Nanobody design against eosinophil granule major basic protein 1

The target is eosinophil granule major basic protein 1 from the guinea pig, Cavia porcellus.

Target sequence: TRGYVMVGSARTFNEAQWVCQRCYRGNLASIHSFAFNYQVQCTSAGLNVAQVWIGGQLRGKGRCRRFVWVDRTVWNFAYWARGQPWGGRQRGRCVTLCARGGHWRRSHCGKRRPFVCTY

Starting nanobody, numbered sequentially rather than by an antibody scheme: EVQLVESGGGLVQAGGSLRLSCAASGFTFSNNQFTWYRQAPGKEREWVAAILRSGKKNYADSVKGRFTISRDNSKNTVYLQMNSLKPEDTAVYYCNVAVYYRDDTVKFYWGQGTQVTVSS

Predicted starting complex, target first:
Amino acid sequence: TRGYVMVGSARTFNEAQWVCQRCYRGNLASIHSFAFNYQVQCTSAGLNVAQVWIGGQLRGKGRCRRFVWVDRTVWNFAYWARGQPWGGRQRGRCVTLCARGGHWRRSHCGKRRPFVCTY
Amino acid sequence: EVQLVESGGGLVQAGGSLRLSCAASGFTFSNNQFTWYRQAPGKEREWVAAILRSGKKNYADSVKGRFTISRDNSKNTVYLQMNSLKPEDTAVYYCNVAVYYRDDTVKFYWGQGTQVTVSS
Repeated sequence: TRGYVMVGSARTFNEAQWVCQRCYRGNLASIHSFAFNYQVQCTSAGLNVAQVWIGGQLRGKGRCRRFVWVDRTVWNFAYWARGQPWGGRQRGRCVTLCARGGHWRRSHCGKRRPFVCTY
Repeated sequence: EVQLVESGGGLVQAGGSLRLSCAASGFTFSNNQFTWYRQAPGKEREWVAAILRSGKKNYADSVKGRFTISRDNSKNTVYLQMNSLKPEDTAVYYCNVAVYYRDDTVKFYWGQGTQVTVSS
């Protein structure tokens, strides 16, 4: 069973992934079930943060664009907010989970946010 | 070390009641989040009831009005009172805690689970 940790200090997506890899020997979290999504949602609310990085990224171009987890696990679950995830580049290519509702949004990867690692 | 030990499971007829306990040790009990989850054979684990850091209690729609989560800080114990039990409540029930540390990290811990079986 994988462990996980939520880190309240804000980092860009890439910095957050680096922290997960170096400090926790893991990755930004992949989410594969509603049960785990709920844990992340409630934990985020407990830190009084609005959004946290999870390990999803939109990669590719045009009609070949697809979401991947940075830990290379299968993309077999999603919990997108209304109106997400599709749209142009202005939405960003990295994925957040919102504390209110637990729904996912695309976000610019350079924004600094708390984050969740699995390991 | 953080430990959670569930107890109180068993076999009960439909319509009956059970009270599950989750005894906690190895961390400061207050100001953390506790969640009961359950998992039936062949199904994904699902959340059932939670006490959030704020003290707010949340319930899954399938158990609202029948289950009550509570805590006793003097005994470091979280409870799940399960009334009007149905065969579909049959599952292993797990206690989970999200422990909030001073450096704003949060770690999650699981108990071993307790079996609840509801016969028709």

Every structure, gain and loss described here is a computational estimate, not a measurement.

Variant 1. Val106Gln/Phe108Pro changed CDR3 of the starting design, the first incumbent. Val106 made a backbone hydrogen bond with target Met6 and contacted Met6, Thr43 and Leu47, while Phe108 lay against target Tyr4, Gln39 and Thr43. Predicted binding was far weaker. No reliable pose emerged. Proline lacks a backbone NH and glutamine is polar, so strand pairing and nonpolar packing may both have suffered.

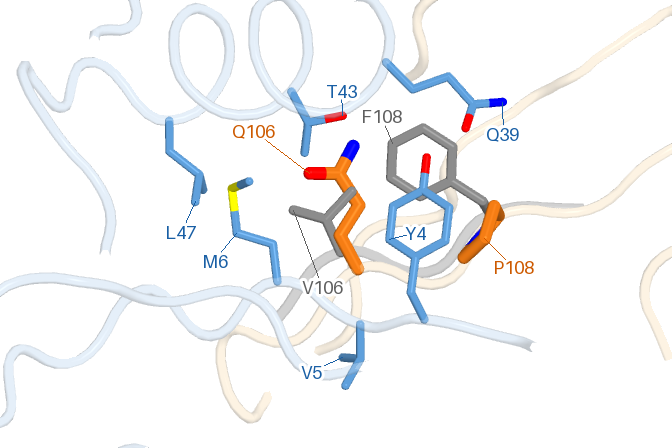
Val106Gln/Phe108Pro overlaid on the earlier pose near target Tyr4, Met6 and Thr43, with old side chains gray, new ones orange and target residues blue. Throughout, dashed lines are the polar contacts of just the one model drawn; the discussion ignores those that don't recur across predictions.

Variant 2. Thr105Ile/Phe108Ser replaced a threonine that grazed target Val5, Met6 and Tyr24, along with the same phenylalanine. Predicted affinity increased, and this became the incumbent. Ile105 packed against target Val7. Ser108 contacted target Tyr4, paired with its backbone and hydrogen-bonded to Gln39. Added nonpolar contact and better strand pairing are both plausible causes.

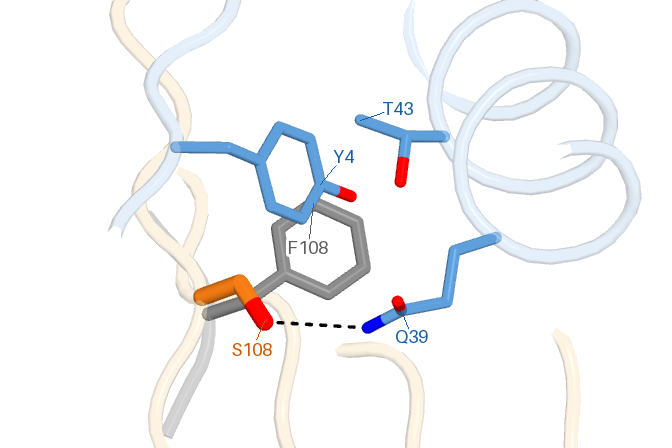
Phe108Ser with target Tyr4, Gln39 and Thr43.

Variant 3. In Leu52Phe/Asp104Leu, the CDR2 leucine had touched target Cys42, and the CDR3 aspartate had paired with the Gly8 backbone and contacted Gly8 and Leu47. The variant scored below the incumbent. Phe52 kept Cys42 and Leu104 kept Gly8, but not Leu47. Binder Asn96, Tyr100 and Val106 lost contacts with target Gln39, Thr43 and Met6, respectively, suggesting that added bulk shifted the fit.

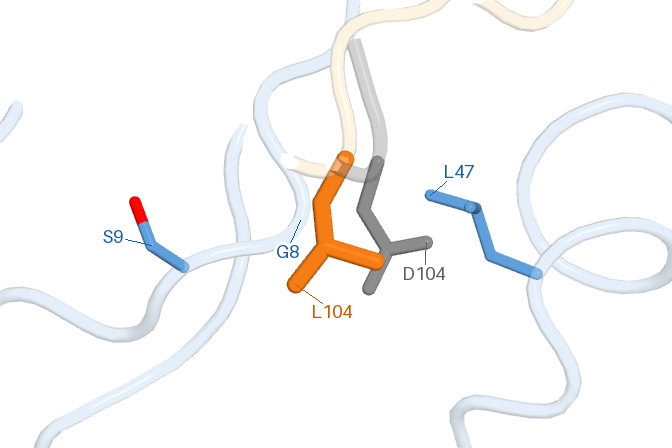
Asp104Leu with target Gly8, Ser9 and Leu47.

Variant 4. Ala98Leu/Ser108Phe enlarged a CDR3 alanine that brushed target Tyr4 and Thr43, and removed the serine bonded to Tyr4 and Gln39. Predicted affinity decreased sharply. Both new side chains pressed on target Thr43, while binder Gln33 and Leu52 lost Cys42 and Arg53 lost its bond to Gly46. Crowding may have levered the neighboring loops off the target helix.

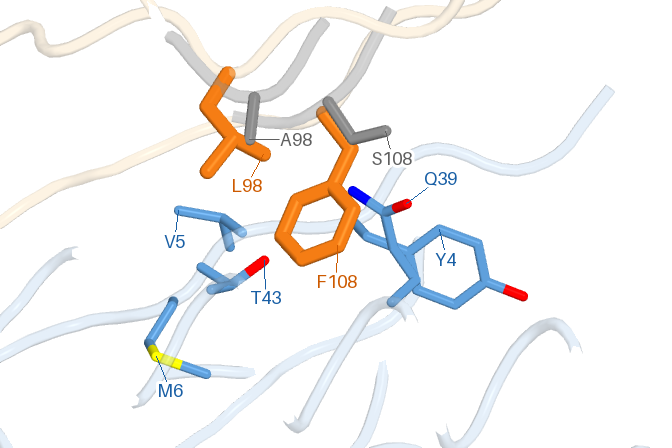
Ala98Leu/Ser108Phe with target Tyr4, Gln39 and Thr43.

Variant 5. Gln33Ser/Arg53Leu altered a CDR1 glutamine resting on target Cys42 and a CDR2 arginine that contacted Gly46 and hydrogen-bonded to its backbone. This pair scored far below the incumbent. Ser33 made no lasting contact, Leu53 only skimmed target Gly46, and several CDR3 contacts disappeared. Serine was probably too short, and leucine has no side-chain hydrogen-bond donor.

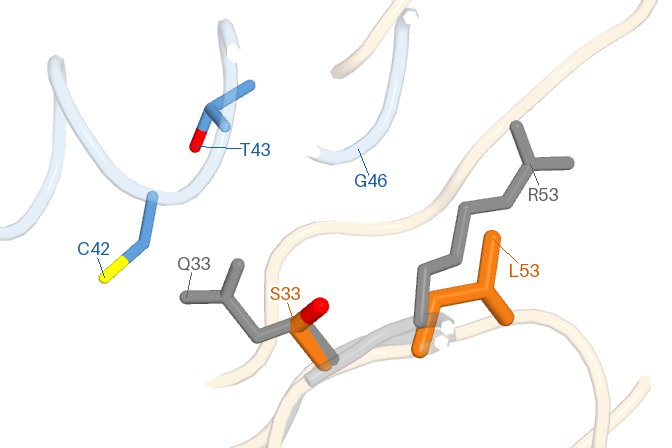
Gln33Ser/Arg53Leu with target Cys42, Thr43 and Gly46.

Variant 6. Arg53Trp/Tyr100His again replaced the arginine at target Gly46, together with a CDR3 tyrosine that hydrogen-bonded to the Thr43 backbone and covered Thr43, Gly46 and Leu47. Predicted binding was much weaker. Trp53 stayed on target Gly46 and bonded to the Cys42 backbone, but His100 scarcely reached Leu47. Binder residues 104 to 106 also lost packing, hinting that the tyrosine supported the loop.

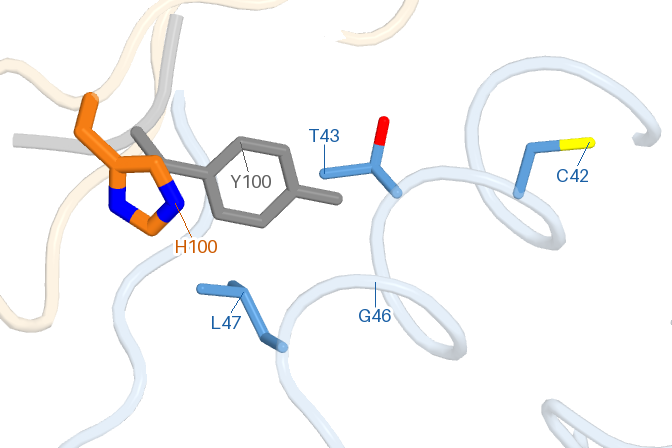
Tyr100His with target Cys42, Thr43, Gly46 and Leu47.

Variant 7. Tyr100Val/Ser108Asn removed the ring over target Thr43, Gly46 and Leu47 and the serine linking Tyr4 and Gln39. A large decrease in predicted affinity followed. Val100 only grazed target Leu47. Asn108 hydrogen-bonded to target Tyr4, but the backbone pairing and the Gln39 bond were gone. Both anchors appear to have loosened.

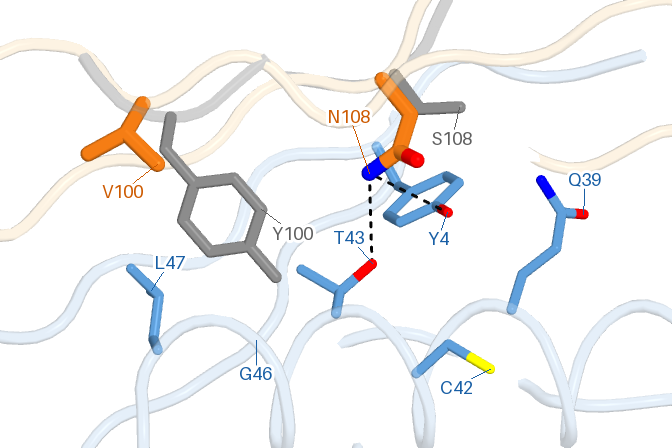
Tyr100Val/Ser108Asn with target Tyr4, Gln39, Thr43 and Leu47.

Variant 8. Arg53Leu/Asp104Asn neutralized the arginine bonded to target Gly46 and the aspartate beside Gly8 and Leu47. It scored well below the incumbent. Leu53 still touched target Gly46 but made no hydrogen bond, and Asn104 kept Gly8 while losing Leu47. The missing arginine bond is a reasonable suspect, although it was not tested alone.

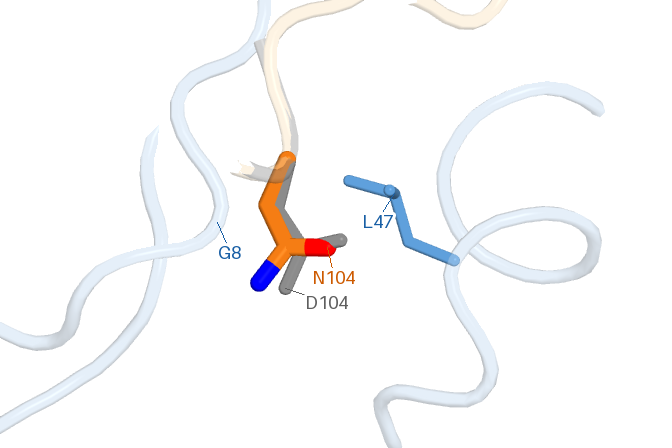
Asp104Asn with target Gly8 and Leu47.

Variant 9. Tyr100Asn/Lys107Gly shortened the tyrosine on target Thr43, Gly46 and Leu47 and a CDR3 lysine lying against Val5. Predicted binding was far weaker. The complex had no dependable pose. Both replacements removed packing surface, and glycine may also have made the binder strand too flexible.

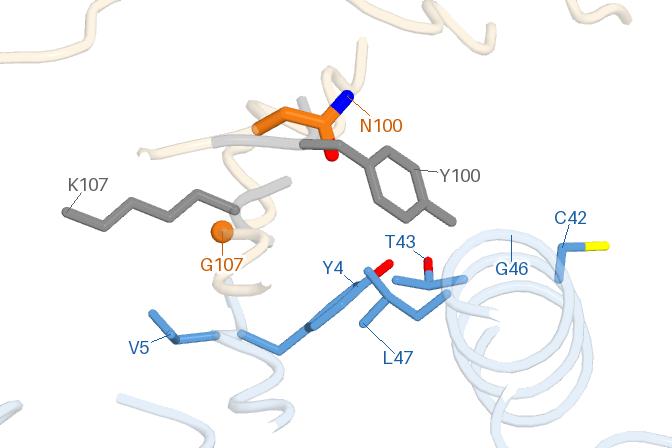
Tyr100Asn/Lys107Gly with target Val5, Thr43, Gly46 and Leu47.

Variant 10. Asn58Asp/Asp104Arg changed a CDR2 asparagine in faint contact with target Tyr38 and the aspartate beside Gly8 and Leu47. Predicted binding was stronger, making this the new incumbent. Asp58 hydrogen-bonded to target Tyr38, and Arg104 kept the Gly8 contacts but not Leu47. The added bond may have helped, since carboxylates are good acceptors. The contacts reveal no advantage for arginine.

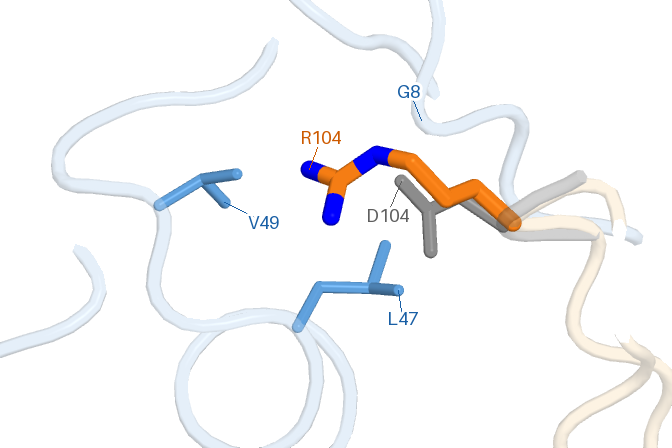
Asp104Arg with target Gly8, Leu47 and Val49.

Variant 11. Tyr100His/Val106His replaced two residues that shared target Thr43 and Leu47, with the valine also pairing with Met6. Predicted affinity decreased greatly. No trustworthy pose was found. Polar imidazole rings probably suited this largely nonpolar patch poorly.

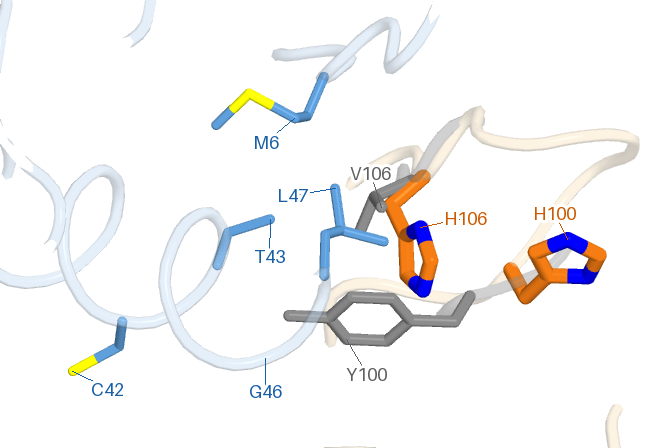
Tyr100His/Val106His with target Met6, Thr43 and Leu47.

Variant 12. Ile105Leu/Ser108Thr made conservative changes to the residue on target Val7 and the one bonded to Tyr4 and Gln39. The result scored far below the incumbent. Its pose was too uncertain for contacts to explain why. Leucine favors strands less than isoleucine does, and threonine's extra methyl might not have fitted.

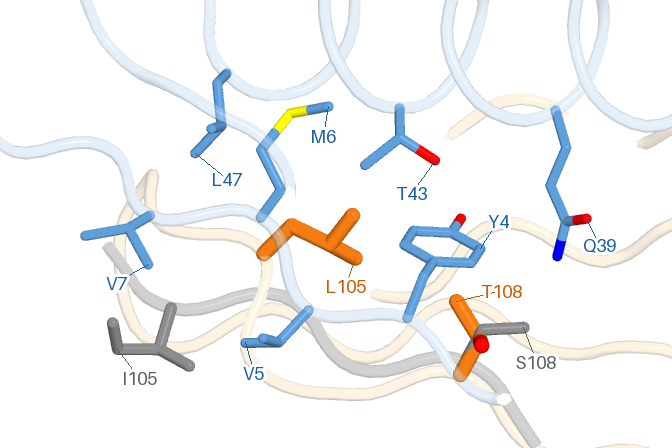
Ile105Leu/Ser108Thr overlaid on the earlier pose near target Tyr4, Val7 and Gln39.

Variant 13. Ile105Leu/Val106Ile reshaped the side chain on target Val7 and lengthened the one against Met6, Thr43 and Leu47. Binding was predicted to be much weaker. Again the pose was unresolved. Both side chains remained hydrophobic, so shape seems to have mattered. Leu105 was shared with the previous variant but never isolated.

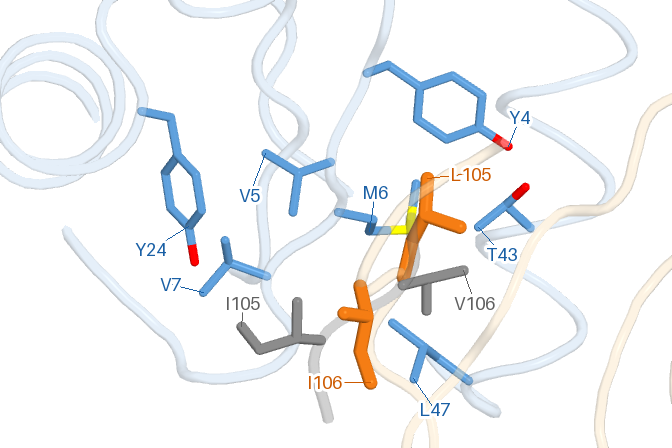
Ile105Leu/Val106Ile overlaid on the earlier pose near target Met6, Val7, Thr43 and Leu47.

Variant 14. Thr35Ser/Tyr100Asp trimmed a CDR1 threonine that brushed target Tyr38 and put a charge where the tyrosine covered Thr43, Gly46 and Leu47. Predicted affinity decreased steeply. Neither new residue held a stable contact, and binder Val106 and Ser108 lost their respective contacts with the Met6 side chain and Gln39. Aspartate was probably too short and polar to replace the ring.

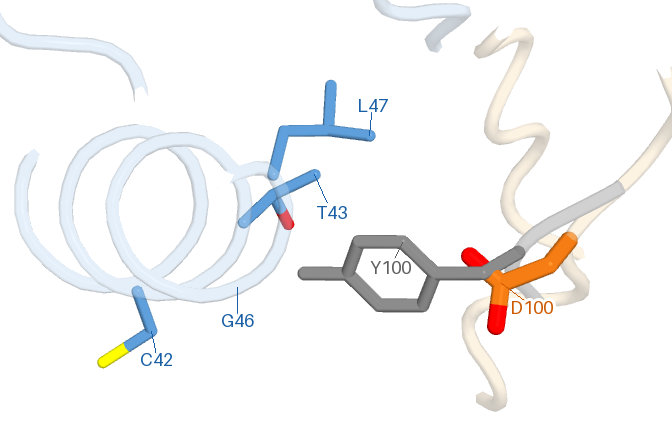
Tyr100Asp with target Cys42, Thr43, Gly46 and Leu47.

Variant 15. Tyr100Trp/Ile105Asn enlarged the ring bonded to target Thr43 and made the residue on Val7 polar. This scored far below the incumbent. Trp100 covered target Thr43 and Gly46 but lost the hydrogen bond and Leu47. Asn105 left target Val7 for Val5 and a bond to Tyr24. These new contacts apparently did not compensate, and aromatic character alone may not suffice at position 100.

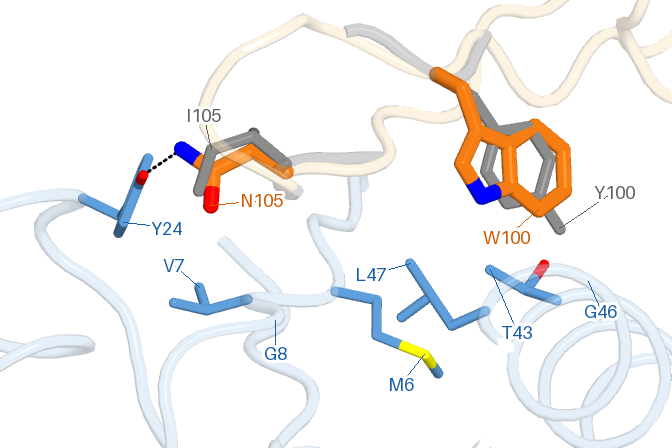
Tyr100Trp/Ile105Asn with target Val7, Tyr24, Thr43 and Gly46.

Variant 16. Ile105Tyr/Val106Ile enlarged the residues on target Val7 and on Met6, Thr43 and Leu47. Predicted binding was far weaker. Ile106 preserved the valine's contacts, whereas Tyr105 moved to target Val5 and Tyr24, and binder Arg104 stopped packing on Gly8. Losing Val7 may have been costly, though strain from Ile106 cannot be excluded.

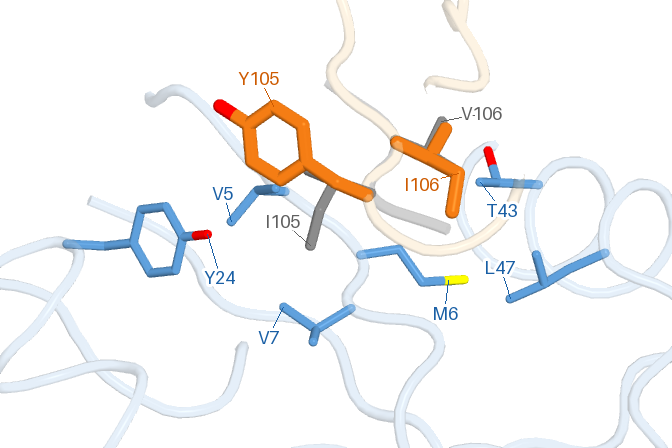
Ile105Tyr/Val106Ile with target Met6, Val7, Tyr24 and Thr43.

Variant 17. Gln33Tyr/Arg104Gly replaced the glutamine on target Cys42 and the arginine paired with Gly8. Predicted affinity decreased markedly. Tyr33 touched target Gln39 and Cys42, and Gly104 kept only the backbone bond. Binder Arg45 reached target Thr1, while packing on Ala35, Gly46 and Met6 was lost. A bulkier CDR1 or a looser CDR3 may have tilted the nanobody.

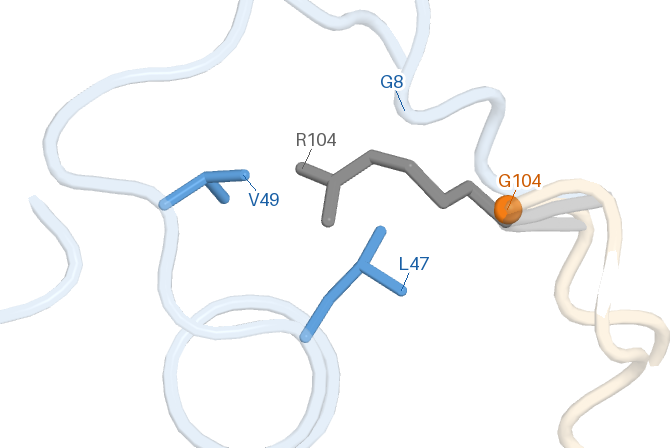
Arg104Gly with target Gly8, Leu47 and Val49.

Variant 18. Asp58Asn/Ile105Thr returned the residues bonded to target Tyr38 and resting on Val7 to their starting identities. Predicted binding was weaker. Asn58 still hydrogen-bonded to target Tyr38, so that bond did not require aspartate. Thr105 lost target Val7 and only grazed Val5, Met6 and Tyr24, and binder Arg104 lost its Gly8 packing. This suggests a benefit from isoleucine, although the charge at position 58 changed too.

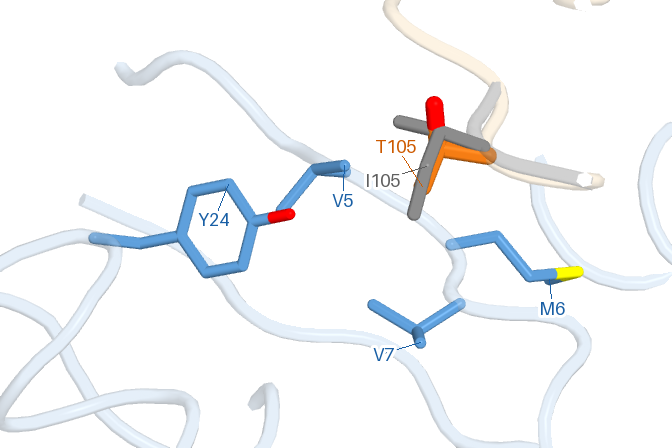
Ile105Thr with target Val5, Met6, Val7 and Tyr24.

The best design was variant 10, carrying Asn58Asp/Asp104Arg/Thr105Ile/Phe108Ser. It scored far above the start, with a confidently modelled interface.

Final sequence: EVQLVESGGGLVQAGGSLRLSCAASGFTFSNNQFTWYRQAPGKEREWVAAILRSGKKDYADSVKGRFTISRDNSKNTVYLQMNSLKPEDTAVYYCNVAVYYRDRIVKSYWGQGTQVTVSS

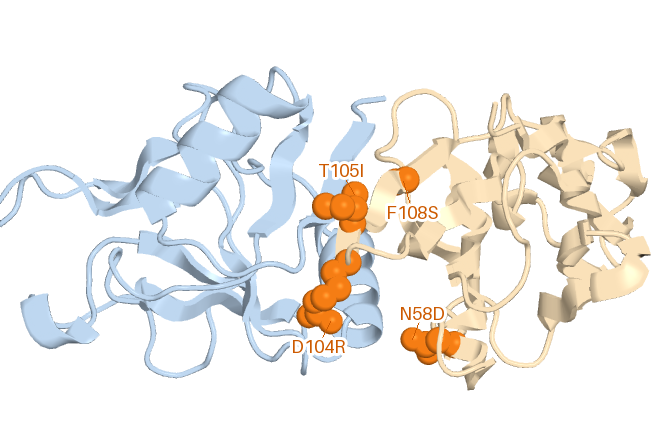
The final complex, with the target pale blue, the binder pale orange and side chains that differ from the start as orange spheres.

The predictions favor a binder that pairs its CDR3 backbone with target Tyr4, Met6 and Gly8 while covering the helical surface from Ala35 to Leu47. Because replacements always came in pairs, individual preferences remain inferences. Along the binder strand, the favored side chains are a branched, nonpolar Ile105 for target Val7, a compact Val106 for Met6, Thr43 and Leu47, Lys107 against Val5, and a small, polar Ser108 for Gln39. Position 104 kept its backbone bond with varied side chains, and the best design had arginine.

On the target helix, the predictions favor binder Tyr100 for both packing and a bond to Thr43, Arg53 as a donor to Gly46, and medium-sized Gln33 and Leu52 on Cys42. Binder Asp58 supplies a polar partner for target Tyr38, beside packing from Trp47 and Ala50. They disfavor replacing Tyr100, Val106 or Arg53, adding bulk at 98 and 108 together, and putting proline or glycine in the pairing strand. Even conservative replacements along that strand call for caution.